Designing an antibody against ribosomal protein S13

The target is 30S ribosomal protein S13 from Burkholderiales, possibly a single domain of it: MSMAATTKVVSDRELEIAFLGTNFGGADHRKLIEIGVLKKAAGHHCGHTLTRIMIGLKLIGTRGNVLKRGRELLGAAYHELMLNGG

The starting antibody Fv, with each chain numbered sequentially: VH: EVQLVESGGGLVKPGGSLRLSCAASGFDDDYEYIHWVRQTPEKRLEWVATINLFINATYFPDSVKGRFTISRDNAKNSLYLQMNSLRAEDTAVYYCARSFDDDDNPGFVGLDVWGQGTTVTVSS VL: DIVMTQTPLSLSVTPGQPASISCKSSQRLVDDKDNNLLNWYLQKPGQSPQLLIYYASKRASGVPDRFSGSGSGTDFTLKISRVEAEDVGVYYCMQGLKASITFGGGTKVEIK

The two are predicted to dock like this:
Amino acid sequence: MSMAATTKVVSDRELEIAFLGTNFGGADHRKLIEIGVLKKAAGHHCGHTLTRIMIGLKLIGTRGNVLKRGRELLGAAYHELMLNGG
Amino acid sequence: EVQLVESGGGLVKPGGSLRLSCAASGFDDDYEYIHWVRQTPEKRLEWVATINLFINATYFPDSVKGRFTISRDNAKNSLYLQMNSLRAEDTAVYYCARSFDDDDNPGFVGLDVWGQGTTVTVSS
Amino acid sequence: DIVMTQTPLSLSVTPGQPASISCKSSQRLVDDKDNNLLNWYLQKPGQSPQLLIYYASKRASGVPDRFSGSGSGTDFTLKISRVEAEDVGVYYCMQGLKASITFGGGTKVEIK
């Protein structure tokens, strides 16, 4: 998987910096934020470290509300899924 | 108004330790990155430490890793750079600096607030 | 680490004349969104560094329009269209593409 549609919203550079020094070293960081923002939009819990990373990336607010950037990320992820769902 | 003030510099012998402070005002400490950058006597600028205040993660270049650590006092809006096993090449003016991002293009962009610096001299 | 090479090491400029400073990086500084993560800083005598230019070409708040940045990829230029006495100091380029931030060696600008 070479390039996700959400890279236009949150770059690989931003993810590298945001996750540096965390315990998520072997995980797919892009997938974590895509799923994390989706969970927050649906009213579900995320782990506290991932939640704070998403706050720092301006994807969600401090109250767990999805911000404009988070909605753009979900939109890009959804559009990619719809193009491939056929 | 966002301000950073460094303190704690001084003269120390090789192998010694020193703790620098970075006092911040006008920040929300939970949402920013703070960096330490030093300027050598030759006027070269070198990055030496970063803290991600969102998650309290820290990182350092290999030249100081294992010798330098960052700690934080949430009650005082202060960061501390603990420098151990100091060497002559650590002699520099030490600045703390804030990075900023662009609301229209989020991400780390540059260092828009710098303190005035504090001088560390490591000499026999 | 990304090596940042500045030229010249120093400039002596007649007031009102232009100045140009070059910065070359050992790697491309472009991110996935086509942003060049290259900054320029000025350190005036006795002061800390101050941000002049970010994204290679965008002026920071309060920076006069006589300062302009250009370039992309690995080659970048800072130009001062008409040097004034207050522009004296050392200019540094910096890459922020990687968390391991690196600076150029500096260019001292003086008035002759």

All structures and binding outcomes here are computed predictions, and none has been checked by experiment.

What happens when VL D31, in CDR-L1, becomes proline (D31P)?

Result: The mutant ranks lower than the starting design, which remains the baseline. The aspartate only grazes target R13, yet with proline the antibody cannot be placed reliably on the target. Proline removes a charge and restricts the backbone, so it may disturb the loop.

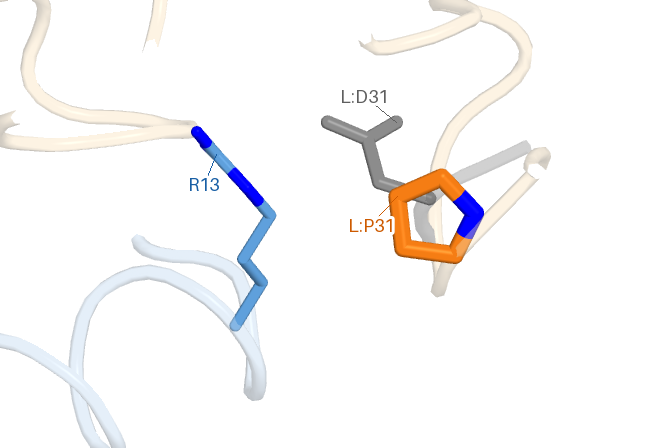
VL D31P is laid onto the baseline pose near target R13, with the old side chain gray, the new one orange and the target blue. Only one of the repeated predictions is pictured each time, with dashes for its possible hydrogen bonds; some don't hold up in repeat predictions, and the text doesn't count them.

What if two VH tyrosines change together, Y33L in CDR-H1 and Y59R in CDR-H2?

Result: The pair is predicted to weaken binding and is dropped. VH Y33 rests against target I17 and VH Y59 against target L20, whereas the mutant has no dependable placement. Aromatic rings plausibly suit these hydrophobic residues, but neither mutation can be blamed alone.

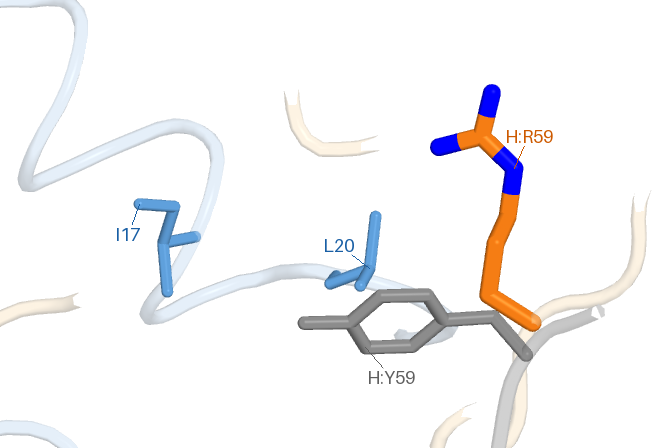
VH Y59R is shown with target I17 and L20.

How does VH D101Q, which removes a negative charge from CDR-H3, fare?

Result: It ranks about the same, and the baseline stands. The salt bridge to target K58 disappears, and glutamine finds no lasting partner. VH I55 also leaves target I53, but VH Y31, F54 and F108 gain contacts with target G56, R52 and I17, respectively, which may compensate.

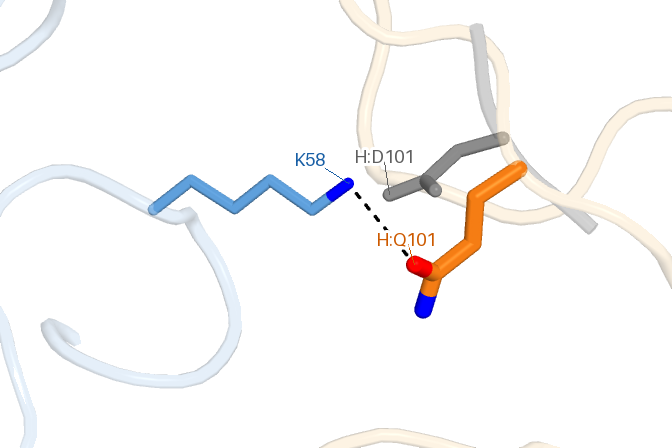
VH D101Q is shown with target K58.

What does an aromatic ring do in CDR-L3, with VL L97F?

Result: This mutant is predicted to bind better and becomes the baseline. Both residues make a backbone hydrogen bond to target R13, but phenylalanine also lies against that arginine. A flat ring suits arginine's long chain and planar charged group, which probably explains the gain. Elsewhere, VH I55 reaches target T49, while VL K33 loses its packing against target V9.

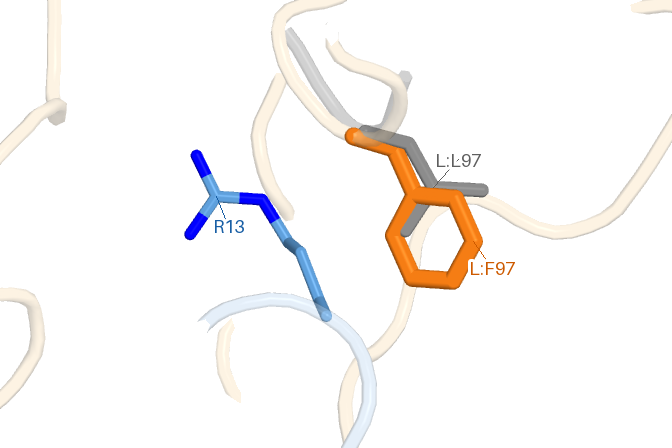
VL L97F is shown with target R13.

Does removing a methyl group in CDR-H2, with VH T58S, make a difference?

Result: The mutation is computed to be unfavorable, so threonine stays. Neither residue touches the target consistently, and direct contacts do not explain the outcome. VH F54 does lose contact with target I55, hinting at an indirect effect on the loop.

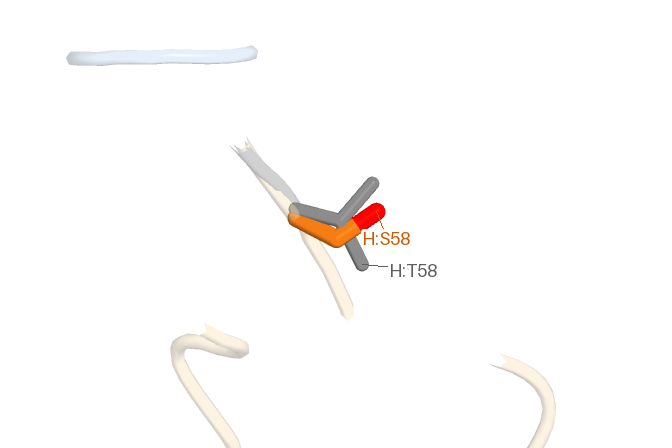
VH T58S is shown, with no target residue close enough to draw.

And if CDR-H3 trades its proline for leucine, in VH P106L?

Result: The mutant is less likely to bind, by the model, and is set aside. Leucine keeps proline's contacts with target L57, K58 and R69 and adds a backbone hydrogen bond to target E14. However, VH D101 loses its salt bridge to target K58, VH D103 its backbone hydrogen bond to target R69, and VH I55 its contact with target T49. The rigid proline may hold the loop's aspartates in position.

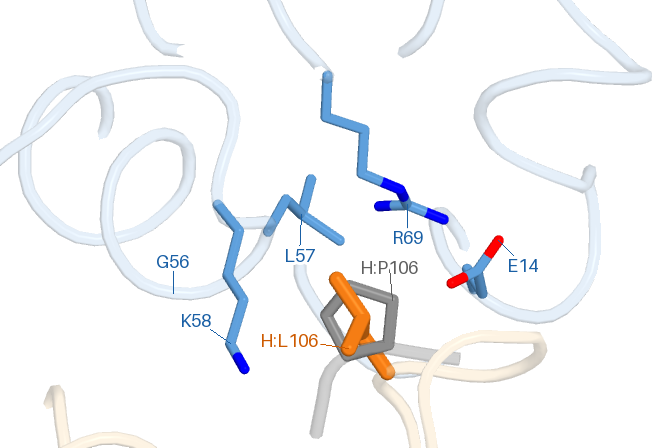
VH P106L is shown among target E14, G56, L57, K58 and R69.

What comes of moving a side-chain branch in CDR-H2, with VH I55L?

Result: Predicted binding is worse, and isoleucine is retained. Isoleucine sits against T49 and I53 on a target helix, while leucine meets target R52 instead. VH Y31 gains contact with target I55, but VH F54 leaves target G56 and VL K98 loses its salt bridge to target E16. Since both side chains are hydrophobic, shape seems to matter here.

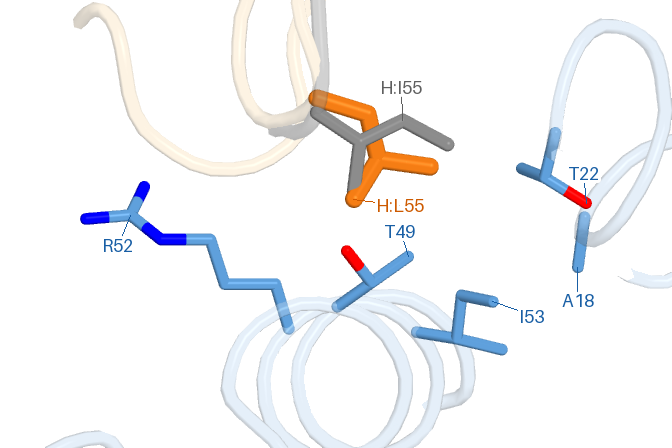
VH I55L is shown with target A18, T22, T49, R52 and I53.

Next door, how does VH F54L compare?

Result: The ranking is essentially unchanged, and the mutation is not adopted. The ring's contacts with target I55 and G56 give way to a backbone hydrogen bond to target R52, and VH I55 loses target T49. These changes may roughly cancel.

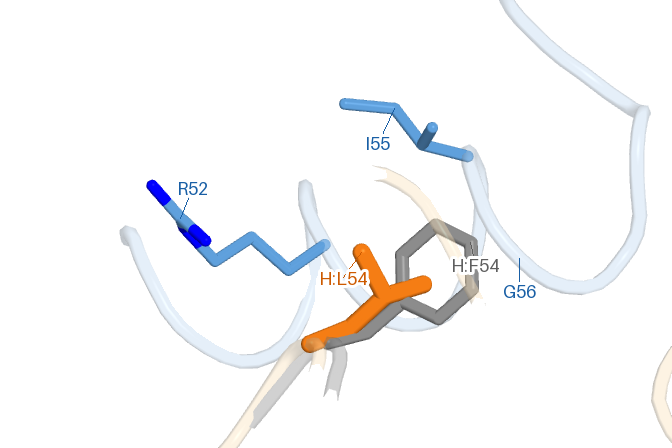
VH F54L is shown with target R52, I55 and G56.

Suppose a CDR-L3 glycine gains a branched side chain, in VL G96I. What follows?

Result: The mutation is predicted to strengthen binding and joins VL L97F in the baseline. Its own contact, a backbone hydrogen bond to target R13, is unchanged. Elsewhere, VH F108 settles against target I17 and VL K33 against target S11, while VH I55 loses target T49. Isoleucine may help indirectly by steadying the loop and its neighbors.

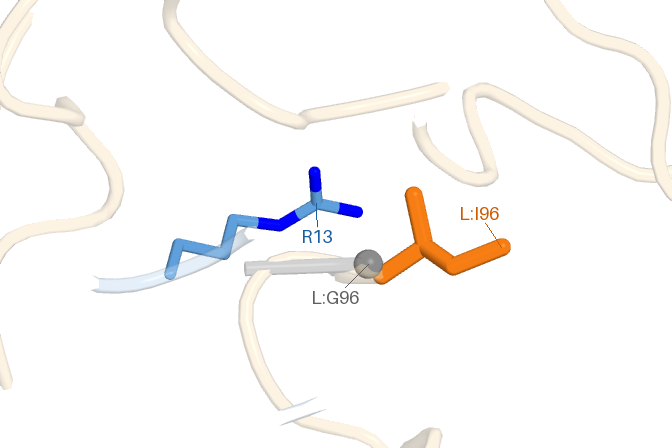
VL G96I is shown with target R13.

What about valine in CDR-H1, with VH Y33V?

Result: This mutant ranks far lower and is discarded. Tyrosine covers target I17, whereas valine makes no consistent contact, and a new backbone hydrogen bond from VH D104 to target R69 does not make up the difference. Valine is probably too short to reach. The earlier mutant containing VH Y33L also fits a need for a large ring, though it does not isolate this position.

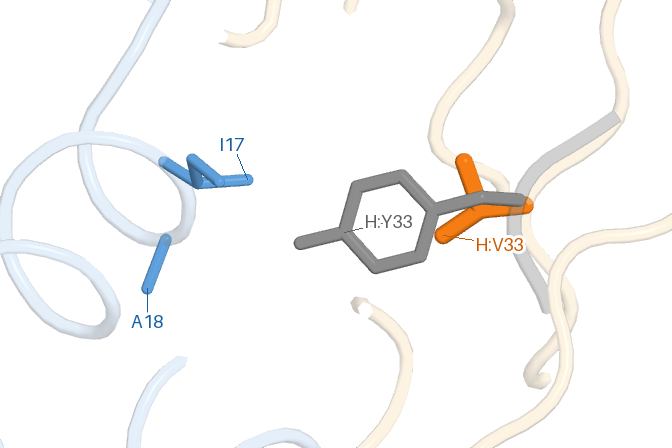
VH Y33V is shown with target I17 and A18.

How does the design respond to replacing two CDR-L1 aspartates, with VL D31Q and D34W?

Result: It is predicted to bind far worse, so neither mutation is kept. In the baseline, VL D31 leans on target R13 and VL D34 just brushes target K8. The mutant yields no trustworthy bound arrangement. Losing negative charge near these basic residues could be responsible, as could tryptophan's bulk, and the effects cannot be separated.

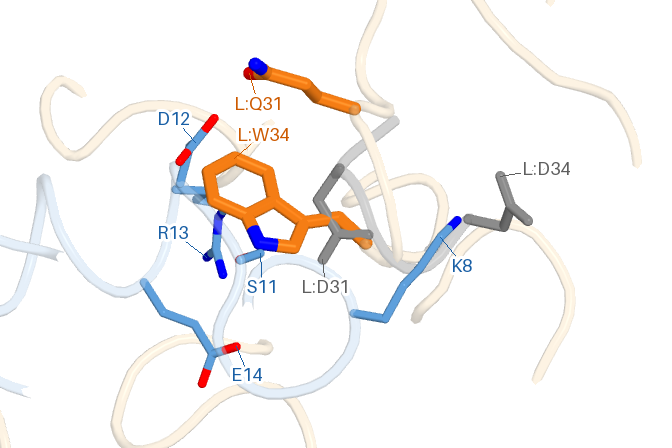
VL D31Q and D34W are laid onto the baseline pose beside target K8, S11, D12, R13 and E14.

What do VH E32Q in CDR-H1 and VH G107A in CDR-H3 do together?

Result: The pair is computed to be favorable, and both enter the baseline. Where glutamate has no stable contact, glutamine touches target G56 and hydrogen bonds to its backbone. Where glycine only skims target E14, alanine nestles against target E14 and I17. VH D103 also gains a salt bridge to target K58. An amide can donate a hydrogen bond and a methyl can fill a small gap, so either mutation, or both, may contribute.

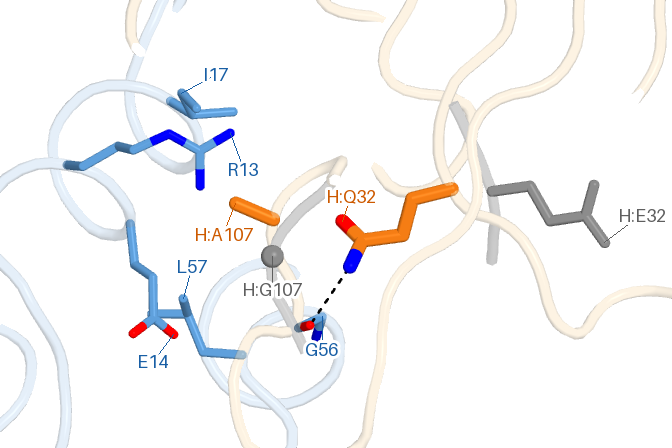
VH E32Q and G107A are shown with target R13, E14, I17, G56 and L57.

What is the effect of a larger side chain in CDR-L1, with VL L37W?

Result: Predicted binding stays about level, and leucine remains. Both residues lie against target R13, and the extra bulk finds no new partner.

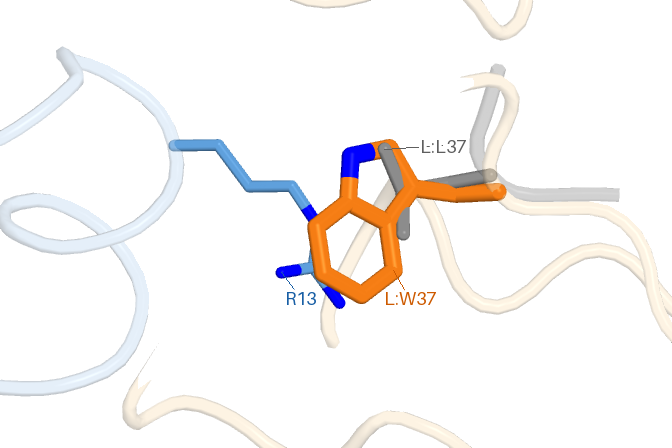
VL L37W is shown with target R13.

How does VH F54L fare on the present baseline?

Result: Again it ranks about the same and is left out. Leucine preserves the backbone hydrogen bond to target R52 and the contact with target I55, but not that with target G56. VH Q32 also loses its hold on target G56, and VH D103 its backbone hydrogen bond to target R69. The contacts do not explain why these losses cost so little.

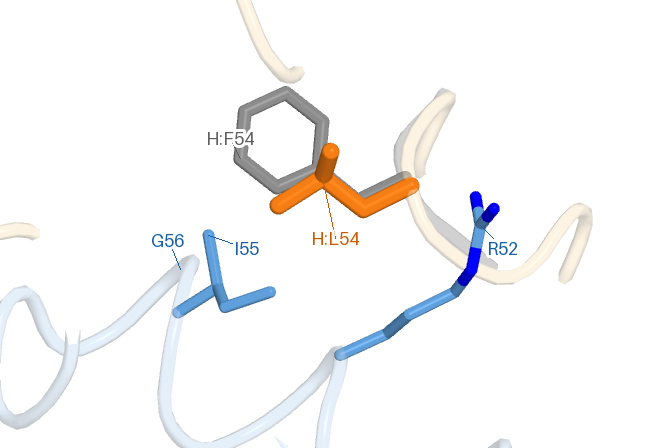
VH F54L is shown beside target R52, I55 and G56.

What if one positive residue replaces another in CDR-L3, with VL K98R?

Result: The swap is computed to be roughly neutral, so lysine stays. Arginine maintains the salt bridge to target E16 and adds close packing there. This may be offset elsewhere, as VL D31 and D32 lose packing against target R13 and D12, respectively, and VH D103 loses its backbone hydrogen bond to target R69.

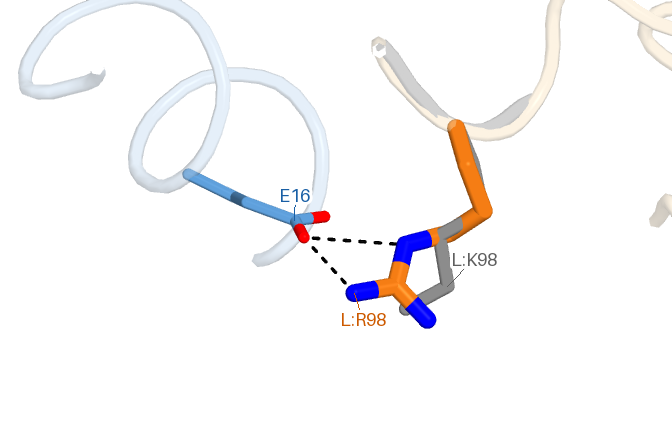
VL K98R is shown with target E16.

The best design overall carries VH E32Q and G107A with VL G96I and L97F. It ranks far higher than the start, and its interface is predicted with confidence. Its sequence is: VH: EVQLVESGGGLVKPGGSLRLSCAASGFDDDYQYIHWVRQTPEKRLEWVATINLFINATYFPDSVKGRFTISRDNAKNSLYLQMNSLRAEDTAVYYCARSFDDDDNPAFVGLDVWGQGTTVTVSS VL: DIVMTQTPLSLSVTPGQPASISCKSSQRLVDDKDNNLLNWYLQKPGQSPQLLIYYASKRASGVPDRFSGSGSGTDFTLKISRVEAEDVGVYYCMQIFKASITFGGGTKVEIK

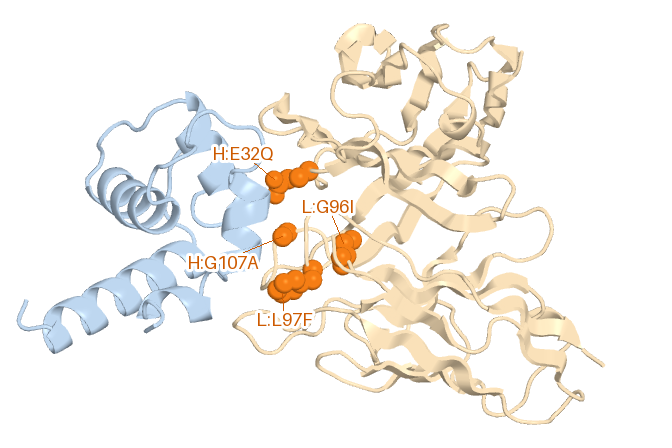
The whole final complex is shown with the target pale blue, the antibody pale orange and the mutated side chains as orange spheres.

So what does this target want from a binder? Around target R13, the predictions favor backbone hydrogen bonds from VH F108, VL I96 and VL F97, with an aromatic ring at VL 97 and isoleucine over glycine at VL 96. At the hydrophobic patch of target I17 and L20, they favor keeping the rings of VH Y33 and, less certainly, VH Y59. They also favor, as a pair, a small methyl at VH 107 beside target I17 and a neutral amide at VH 32 beside target G56.

Isoleucine is preferred over leucine at VH 55, against the helix bearing target R52 and I53, and proline over leucine at VH 106. Complementary charges complete the modelled interface, with VH D101 and D103 facing target K58, VL K33 facing target E14 and VL K98 facing target E16. There is some latitude, since VH D101Q, VH F54L, VL L37W and VL K98R each change the ranking little. The predictions argue against shrinking VH Y33, putting proline at VL 31, replacing VL D31 and D34 together with glutamine and tryptophan, or trimming VH T58, even though it makes no lasting contact with the target.